The starting design is a 74-residue helical minibinder, rich in lysine and glutamate, and its target is a peroxiredoxin from an unclassified member of the Halobacteriales. At the outset, the binder has no reliably predicted seat on that protein.

The target sequence: MISEGDTIPSVTQPLVGEEIAPVSVRSLSDGPLVLAFFPGAFTSVCTHEMASLDERHDELIPAGGRLVGVSVDAPFALRAFRDELELSFALLSDSTRELVRACELTTDHEAVGVDEIAQRAVVVADSTGTVSYVDVVAPSTEPDYDALLAAVAATN

The starting binder: SEKEKFKKKFLKDLEKVKEEFTEEEYEKTLKFLDEFLEKAGGGYNTSNFRLYLFEKDRELYKRVKRVFREHGLN

Predicted starting complex, target first:
Amino acid sequence: MISEGDTIPSVTQPLVGEEIAPVSVRSLSDGPLVLAFFPGAFTSVCTHEMASLDERHDELIPAGGRLVGVSVDAPFALRAFRDELELSFALLSDSTRELVRACELTTDHEAVGVDEIAQRAVVVADSTGTVSYVDVVAPSTEPDYDALLAAVAATN
Amino acid sequence: SEKEKFKKKFLKDLEKVKEEFTEEEYEKTLKFLDEFLEKAGGGYNTSNFRLYLFEKDRELYKRVKRVFREHGLN
Repeated sequence: MISEGDTIPSVTQPLVGEEIAPVSVRSLSDGPLVLAFFPGAFTSVCTHEMASLDERHDELIPAGGRLVGVSVDAPFALRAFRDELELSFALLSDSTRELVRACELTTDHEAVGVDEIAQRAVVVADSTGTVSYVDVVAPSTEPDYDALLAAVAATN
Repeated sequence: SEKEKFKKKFLKDLEKVKEEFTEEEYEKTLKFLDEFLEKAGGGYNTSNFRLYLFEKDRELYKRVKRVFREHGLN
């Protein structure tokens, strides 16, 4: 499982913002990077989590930092999700599971028969791509947003 | 009080953008504001109120969020 001191994986995936285009995860930010992993778009807890992060976006990310949500949903589904919530930050489509596998942040949803979806987690990395904070929570539990804010403020 | 300060500030901001809402949307926003102030017990701020709207009325949440953002309000 990804931990403090690890390096963010060198992975290229579709980034869903105003446009959809492939980007390297290592190139997302020149400052702190927050990767908010979530199990699936349009589900109850994920929807509330993304809205909660958006309400805190300006407070959470100082100038030069970046917040990106990550799931294994296809980029077009993430575009619909981002538009529905009117999120101010981009979403990264890890539909190939390359990023969630490299971070060891996978889980299976047996009830619906979908393997290797993202665990609910928040990973903060500094400007060099070194992980400074990890919070992995149960699927039904949202991250500690106050702790996340403090961790980002402490990251350069 | 913190509750009363928040209520005054929010109502002032809402009045600035009143014309952007239908009468129904405006009345529902006021109704949910009163409910939030009764139930929350703390954390009286616009973000927590919008998240209350998110749980109660997703379409109103989106409308309030969009209108406030478009007018430079929090």

Every structure and binding outcome here comes from computational prediction, and none has been measured. Each variant makes one or more replacements in the parent, the best binder so far.

## Variant 1: positions 50 and 69

Taken together, R to E at position 50 and R to E at position 69 are predicted to loosen binding. These replacements turn positive side chains negative in the binder's third and fourth helices. The target is rich in acidic residues, so charge repulsion is a plausible cause, but neither design docks clearly enough to show it. The starting design remains the parent.

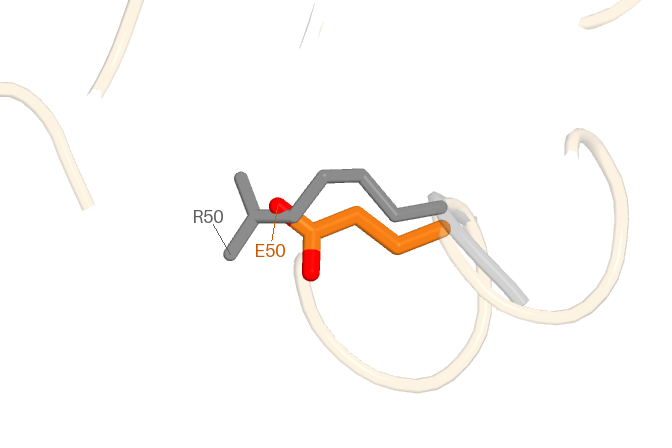
R to E at binder position 50, with the parent laid onto the variant's pose, the old side chain gray and the new one orange; target residues, blue in these close-ups, are too distant to appear here. The close-ups each come from a single predicted structure, whose polar contacts are dashed; some don't hold up in repeat predictions, and the text doesn't count them.

## Variant 2: positions 66 and 69

R to N at position 66 with R to K at position 69 appears inconsequential for predicted binding. Both sit in the binder's fourth helix, where asparagine removes a positive charge and lysine preserves one. The binder's placement stays uncertain, and neither replacement is kept.

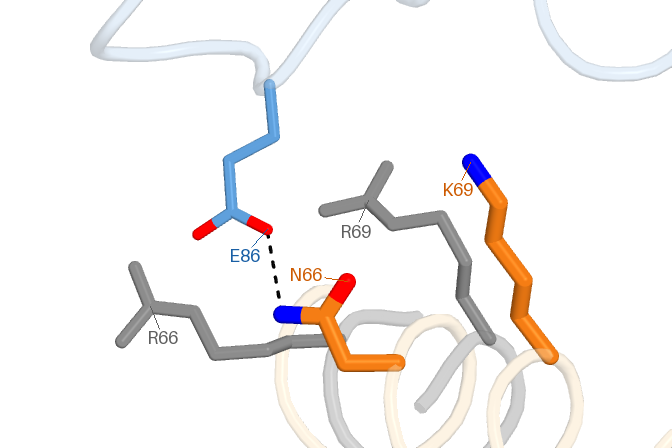
R to N at binder position 66 and R to K at position 69, shown with target E86.

## Variant 3: position 50

Here is the call for R to L at position 50: predicted binding is flat. A charged side chain in the third helix becomes hydrophobic, and there is still no dependable interface to inspect. In this background, the arginine seems to offer little over leucine. The parent is unchanged.

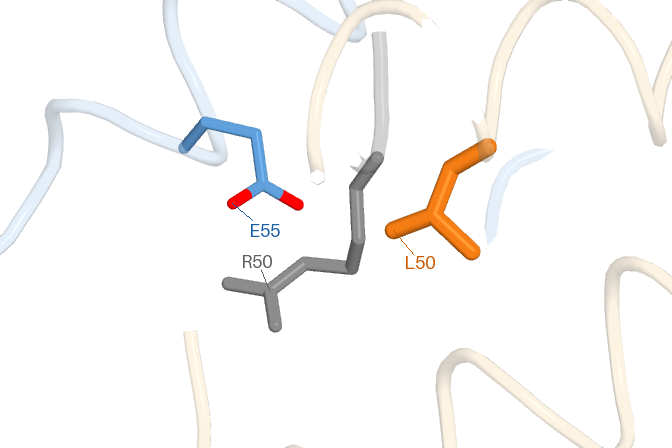
R to L at binder position 50, shown with target E55.

## Variant 4: positions 51 and 54

The variant with L to I at position 51 and F to S at position 54 is expected to bind less tightly than the parent. Isoleucine and serine are both less favorable in a helix than the residues they replace, and serine gives up a large hydrophobic surface. Either effect could matter in the binder's third helix, though the docking is too uncertain to say. Both replacements are dropped.

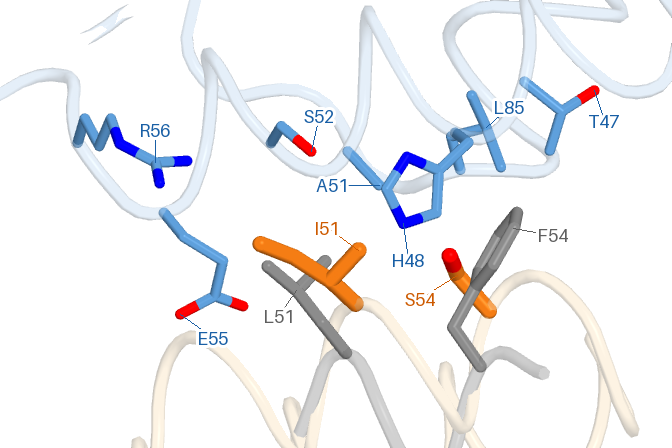
L to I at binder position 51 and F to S at position 54, with target residues including T47, H48, A51, S52 and E55.

## Variant 5: positions 55, 58 and 62

Combining E to Q at position 55, R to T at position 58 and K to N at position 62 appears detrimental to modelled binding. Charged residues in the binder's third and fourth helices all become neutral and polar. With neither design settled on the target, no contact explains the decline, and the parent stays.

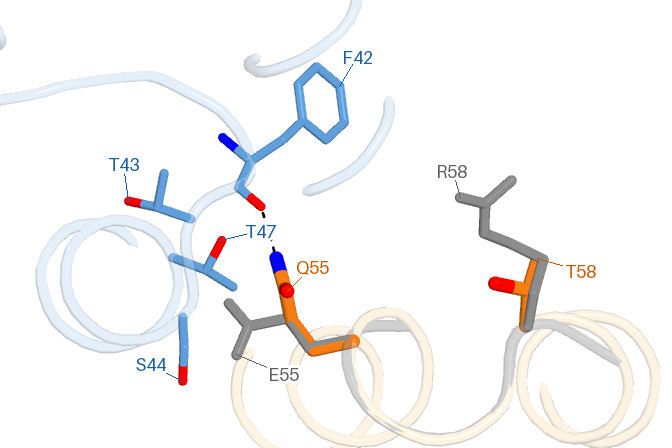
E to Q at binder position 55 and R to T at position 58, with the parent laid onto the variant's pose and target F42, T43, S44 and T47 drawn.

## Variant 6: position 71

For H to N at position 71, the prediction is that binding stays about level. An imidazole ring gives way to a smaller amide near the end of the binder's fourth helix. How the proteins meet remains unresolved, and the replacement is not carried forward.

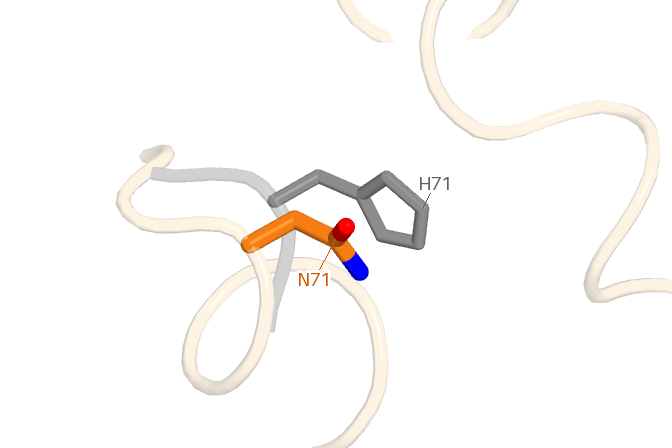
H to N at binder position 71, with no target residue near enough to draw.

## Variant 7: positions 55, 58 and 66

With E to Q at position 55, R to H at position 58 and R to A at position 66, the binder is predicted to hold the target about as tightly as the parent does. Its third helix loses a negative charge and its fourth loses two arginines, without a definite binding position emerging. The individual effects could be small or could cancel. None of the replacements is retained.

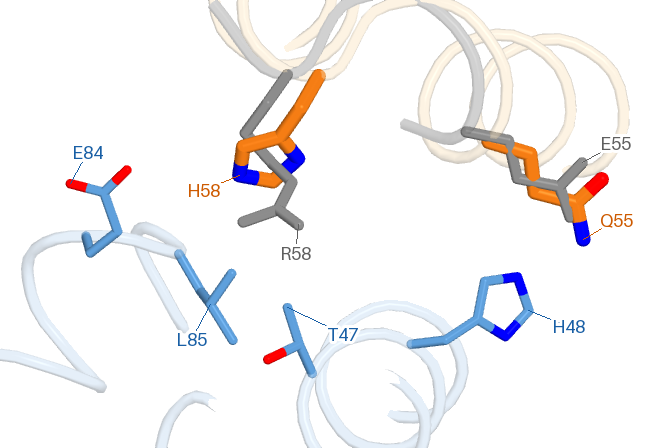
R to H at binder position 58 and E to Q at position 55, shown with target T47, H48, E84 and L85.

## Variant 8: position 62

K to E at position 62 appears harmful to computed binding. This single replacement reverses a charge in the fourth helix. As in variant 1, extra negative charge may suit an acidic target poorly, although there are no trustworthy contacts to confirm that reading. The parent keeps its lysine.

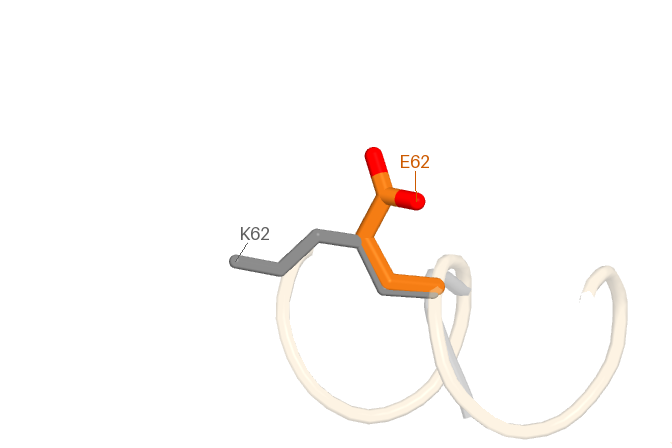
K to E at binder position 62, with the parent laid onto the variant's pose and no target residue close enough to show.

## Variant 9: positions 50, 54 and 66

Here is the call for R to S at position 50, F to Y at position 54 and R to Y at position 66: predicted binding is down. The binder sheds positive charge from its third and fourth helices and adds a hydroxyl to the ring at position 54. Its placement is unclear before and after, so the cause cannot be traced. The starting design is still the parent.

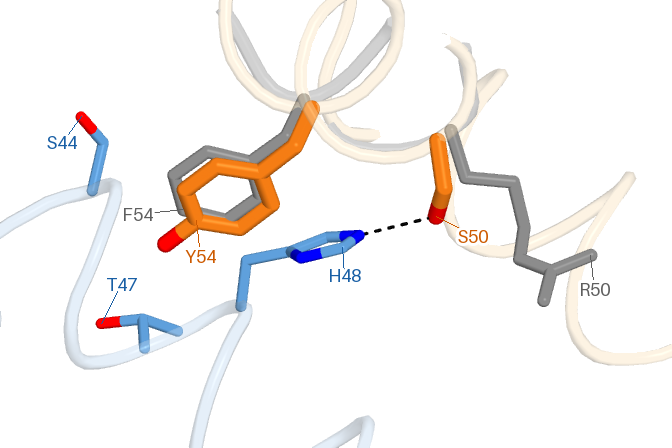
F to Y at binder position 54 and R to S at position 50, with the parent laid onto the variant's pose and target S44, T47 and H48 drawn.

## Variant 10: position 62

Taken alone, K to V at position 62 is predicted to make the binder hold the target more tightly. The binder now adopts a well-defined position, with V62 in its fourth helix resting against E86 in a target loop.

Glutamate is charged at its tip, but its stem offers nonpolar surface. Since valine fares better here than either lysine or glutamate, a reasonable inference is that this spot suits a compact hydrophobic side chain more than a long one of either charge. This variant becomes the parent.

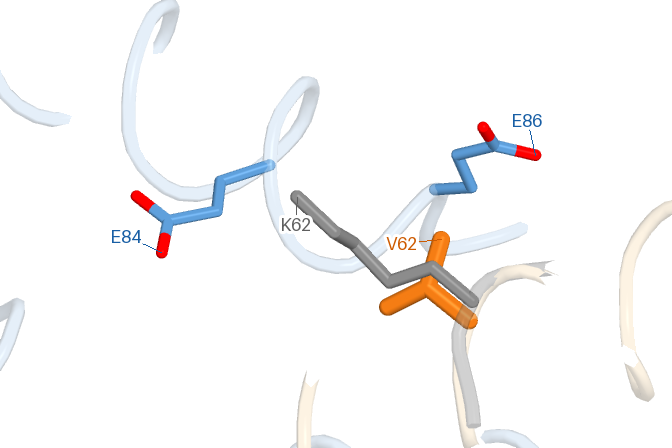
K to V at binder position 62, shown with target E84 and E86.

## Variant 11: positions 58 and 66

R to K at position 58 with R to Y at position 66 appears to make little difference to predicted binding. In the parent's fourth helix, R58 forms a salt bridge with target E84, while R66 lies against target E86 and pairs with its charge. The new K58 only grazes target T47, and Y66 keeps the packing against target E86 without the charge pairing. Binder K65 also comes to lean on target E86.

Those salt bridges may contribute little, as is common for ones exposed to water, or the added packing may offset their loss. The parent keeps both arginines.

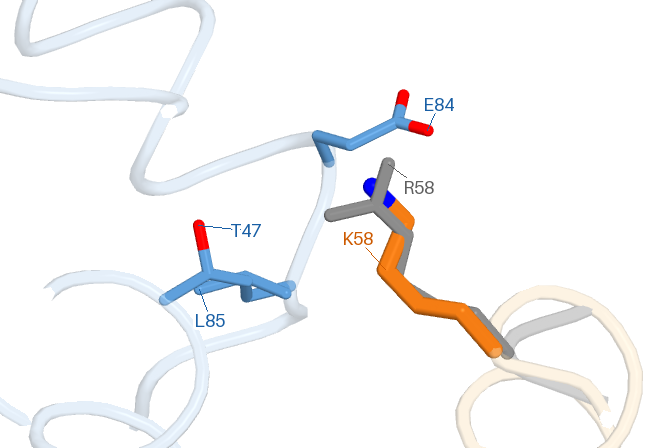
R to K at binder position 58, shown with target T47, E84 and L85.

## Variant 12: positions 5 and 50

For K to E at position 5 and R to F at position 50, the prediction is that binding goes down. Binder K5, in the first helix, has no persistent contact with the target. Binder R50, in the third, lies along target E55 and forms a salt bridge with it. After the replacements, the binder no longer docks in a clear position.

Phenylalanine cannot make that salt bridge, which could explain the result. However, leucine at position 50 is tolerated in the undocked starting design, so any need for arginine would depend on the background. The charge reversal at position 5 may also contribute. Neither replacement is kept.

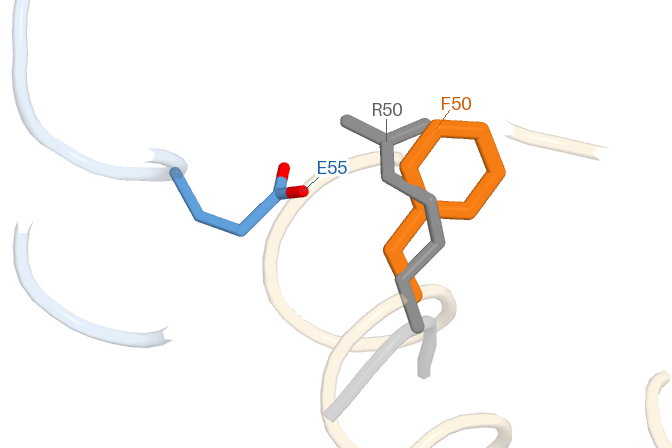
R to F at binder position 50, shown with target E55.

## Variant 13: positions 45 and 54

The variant with N to T at position 45 and F to L at position 54 is expected to bind far more tightly than the parent. Position 45 lies in a binder loop and makes no lasting target contact with either side chain. In the third helix, F54 covers target T47, H48 and A51, whereas the smaller L54 meets only T47 and H48. Elsewhere, binder R58 gains packing against target E84, and binder R69 loses a hydrogen bond to the backbone of target E86.

Leucine may fit against the target helix better than a bulky ring while keeping the spot hydrophobic. That would agree with the poorer predictions for variants carrying serine or tyrosine here. Still, the loop replacement could affect the binder's shape, so neither change can take sole credit. Both go into the new parent.

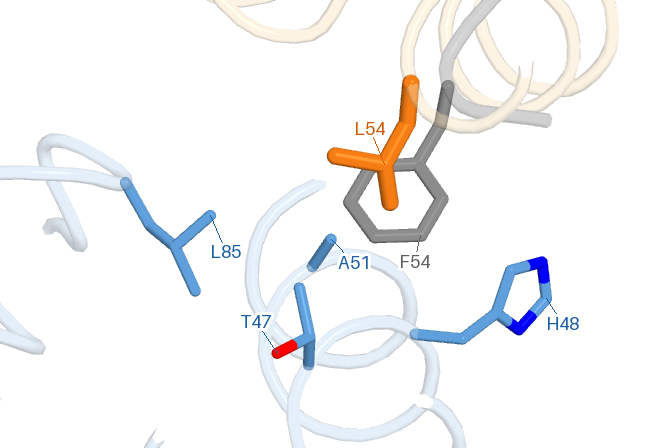
F to L at binder position 54, shown with target T47, H48, A51 and L85.

## Variant 14: position 61

Y to R at position 61 appears severely detrimental to predicted binding. The tyrosine, in the binder's fourth helix, sits against target A51. Arginine instead makes salt bridges with target D54 and E55 and a hydrogen bond to the backbone of target L85. Meanwhile, binder R58 loses its packing against target E84, binder V62 loses its contact with target L85, and binder K65 loses its hydrogen bond to the L85 backbone.

The ring probably provides a fit that supports the neighboring contacts, and the new charge pairs do not seem to make up for it, even on an acidic target. The parent keeps Y61.

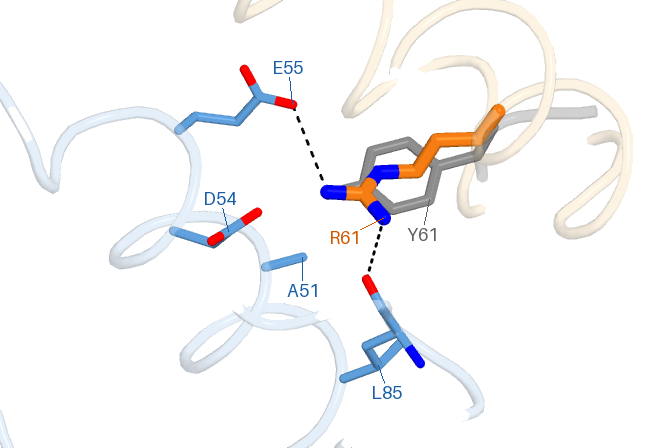
Y to R at binder position 61, shown with target A51, D54, E55 and L85.

## Variant 15: positions 62 and 65

Here is the call for V to K at position 62 and K to Q at position 65: modelled binding is sharply down. In the parent's fourth helix, V62 nestles against target L85 and E86. Binder K65 hydrogen bonds to the backbone of those same residues and forms a salt bridge with target D54. The variant has no settled position on the target.

Restoring lysine at position 62 undoes the helpful replacement from variant 10, and glutamine at 65 removes the charge that pairs with target D54. Either could hurt, and their shares cannot be separated. The parent stands.

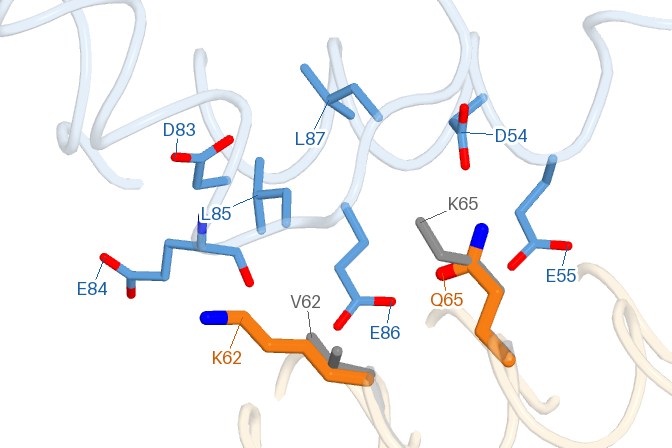
K to Q at binder position 65 and V to K at position 62, with the variant laid onto the parent's pose and target D54, E55 and D83 through L87 drawn.

## Variant 16: positions 36, 58 and 63

Taken together, F to Y at position 36, R to M at position 58 and R to K at position 63 are predicted to tighten binding. Position 36, in the second helix, and position 63, in the fourth, have no sustained target contact before or after. At position 58, methionine gives up the salt bridge to target E84 but keeps the packing there and extends it to target L85.

A flexible nonpolar side chain plausibly suits that leucine, and variant 11 already suggests the salt bridge is dispensable. No variant isolates the methionine, however, so the gain belongs to the set. All three replacements are kept.

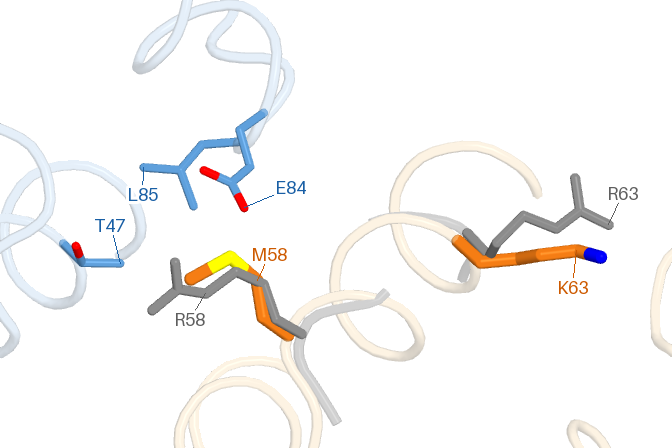
R to M at binder position 58 and R to K at position 63, shown with target T47, E84 and L85.

## What this target wants

Variant 16 is the best design overall, with a confidently modelled interface and far better predicted binding than the start. It carries the new residues Y36, T45, L54, M58, V62 and K63.

The final binder: SEKEKFKKKFLKDLEKVKEEFTEEEYEKTLKFLDEYLEKAGGGYTTSNFRLYLLEKDMELYVKVKRVFREHGLN

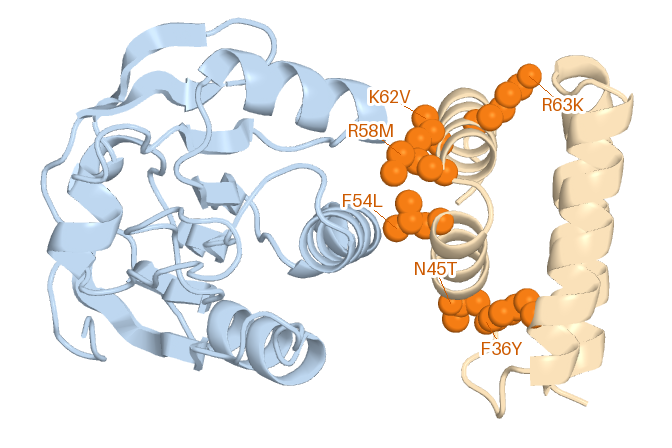
The whole final complex, with the target pale blue, the binder pale orange and the side chains that differ from the start as orange spheres.

The predictions favor a binder whose third and fourth helices present a hydrophobic patch with polar and positive residues beside it. In that patch, binder L51 meets target A51, S52 and E55, and binder L54 meets target T47 and H48. Binder Y61 rests on target A51 and hydrogen bonds to target E55, while binder M58 and V62 cover the target's E84 to E86 stretch.

The surrounding residues answer the target's acids. Binder S47 hydrogen bonds to target E55, and binder R50 pairs with its charge. Binder K65 and R69 form salt bridges with target D54 and also bond to the target backbone, and binder R66 pairs with target E86, though that pairing seems replaceable.

Single replacements give the clearest support for a compact hydrophobic residue at binder position 62 and for keeping tyrosine at 61. Leucine at 51 and 54, methionine at 58 and positive side chains at 50 and 65 are favored with less certainty, because that evidence comes from combined replacements. The predictions argue against turning the binder's positive residues acidic, placing a long charged side chain at 62, or trading the ring at 61 for extra salt bridges.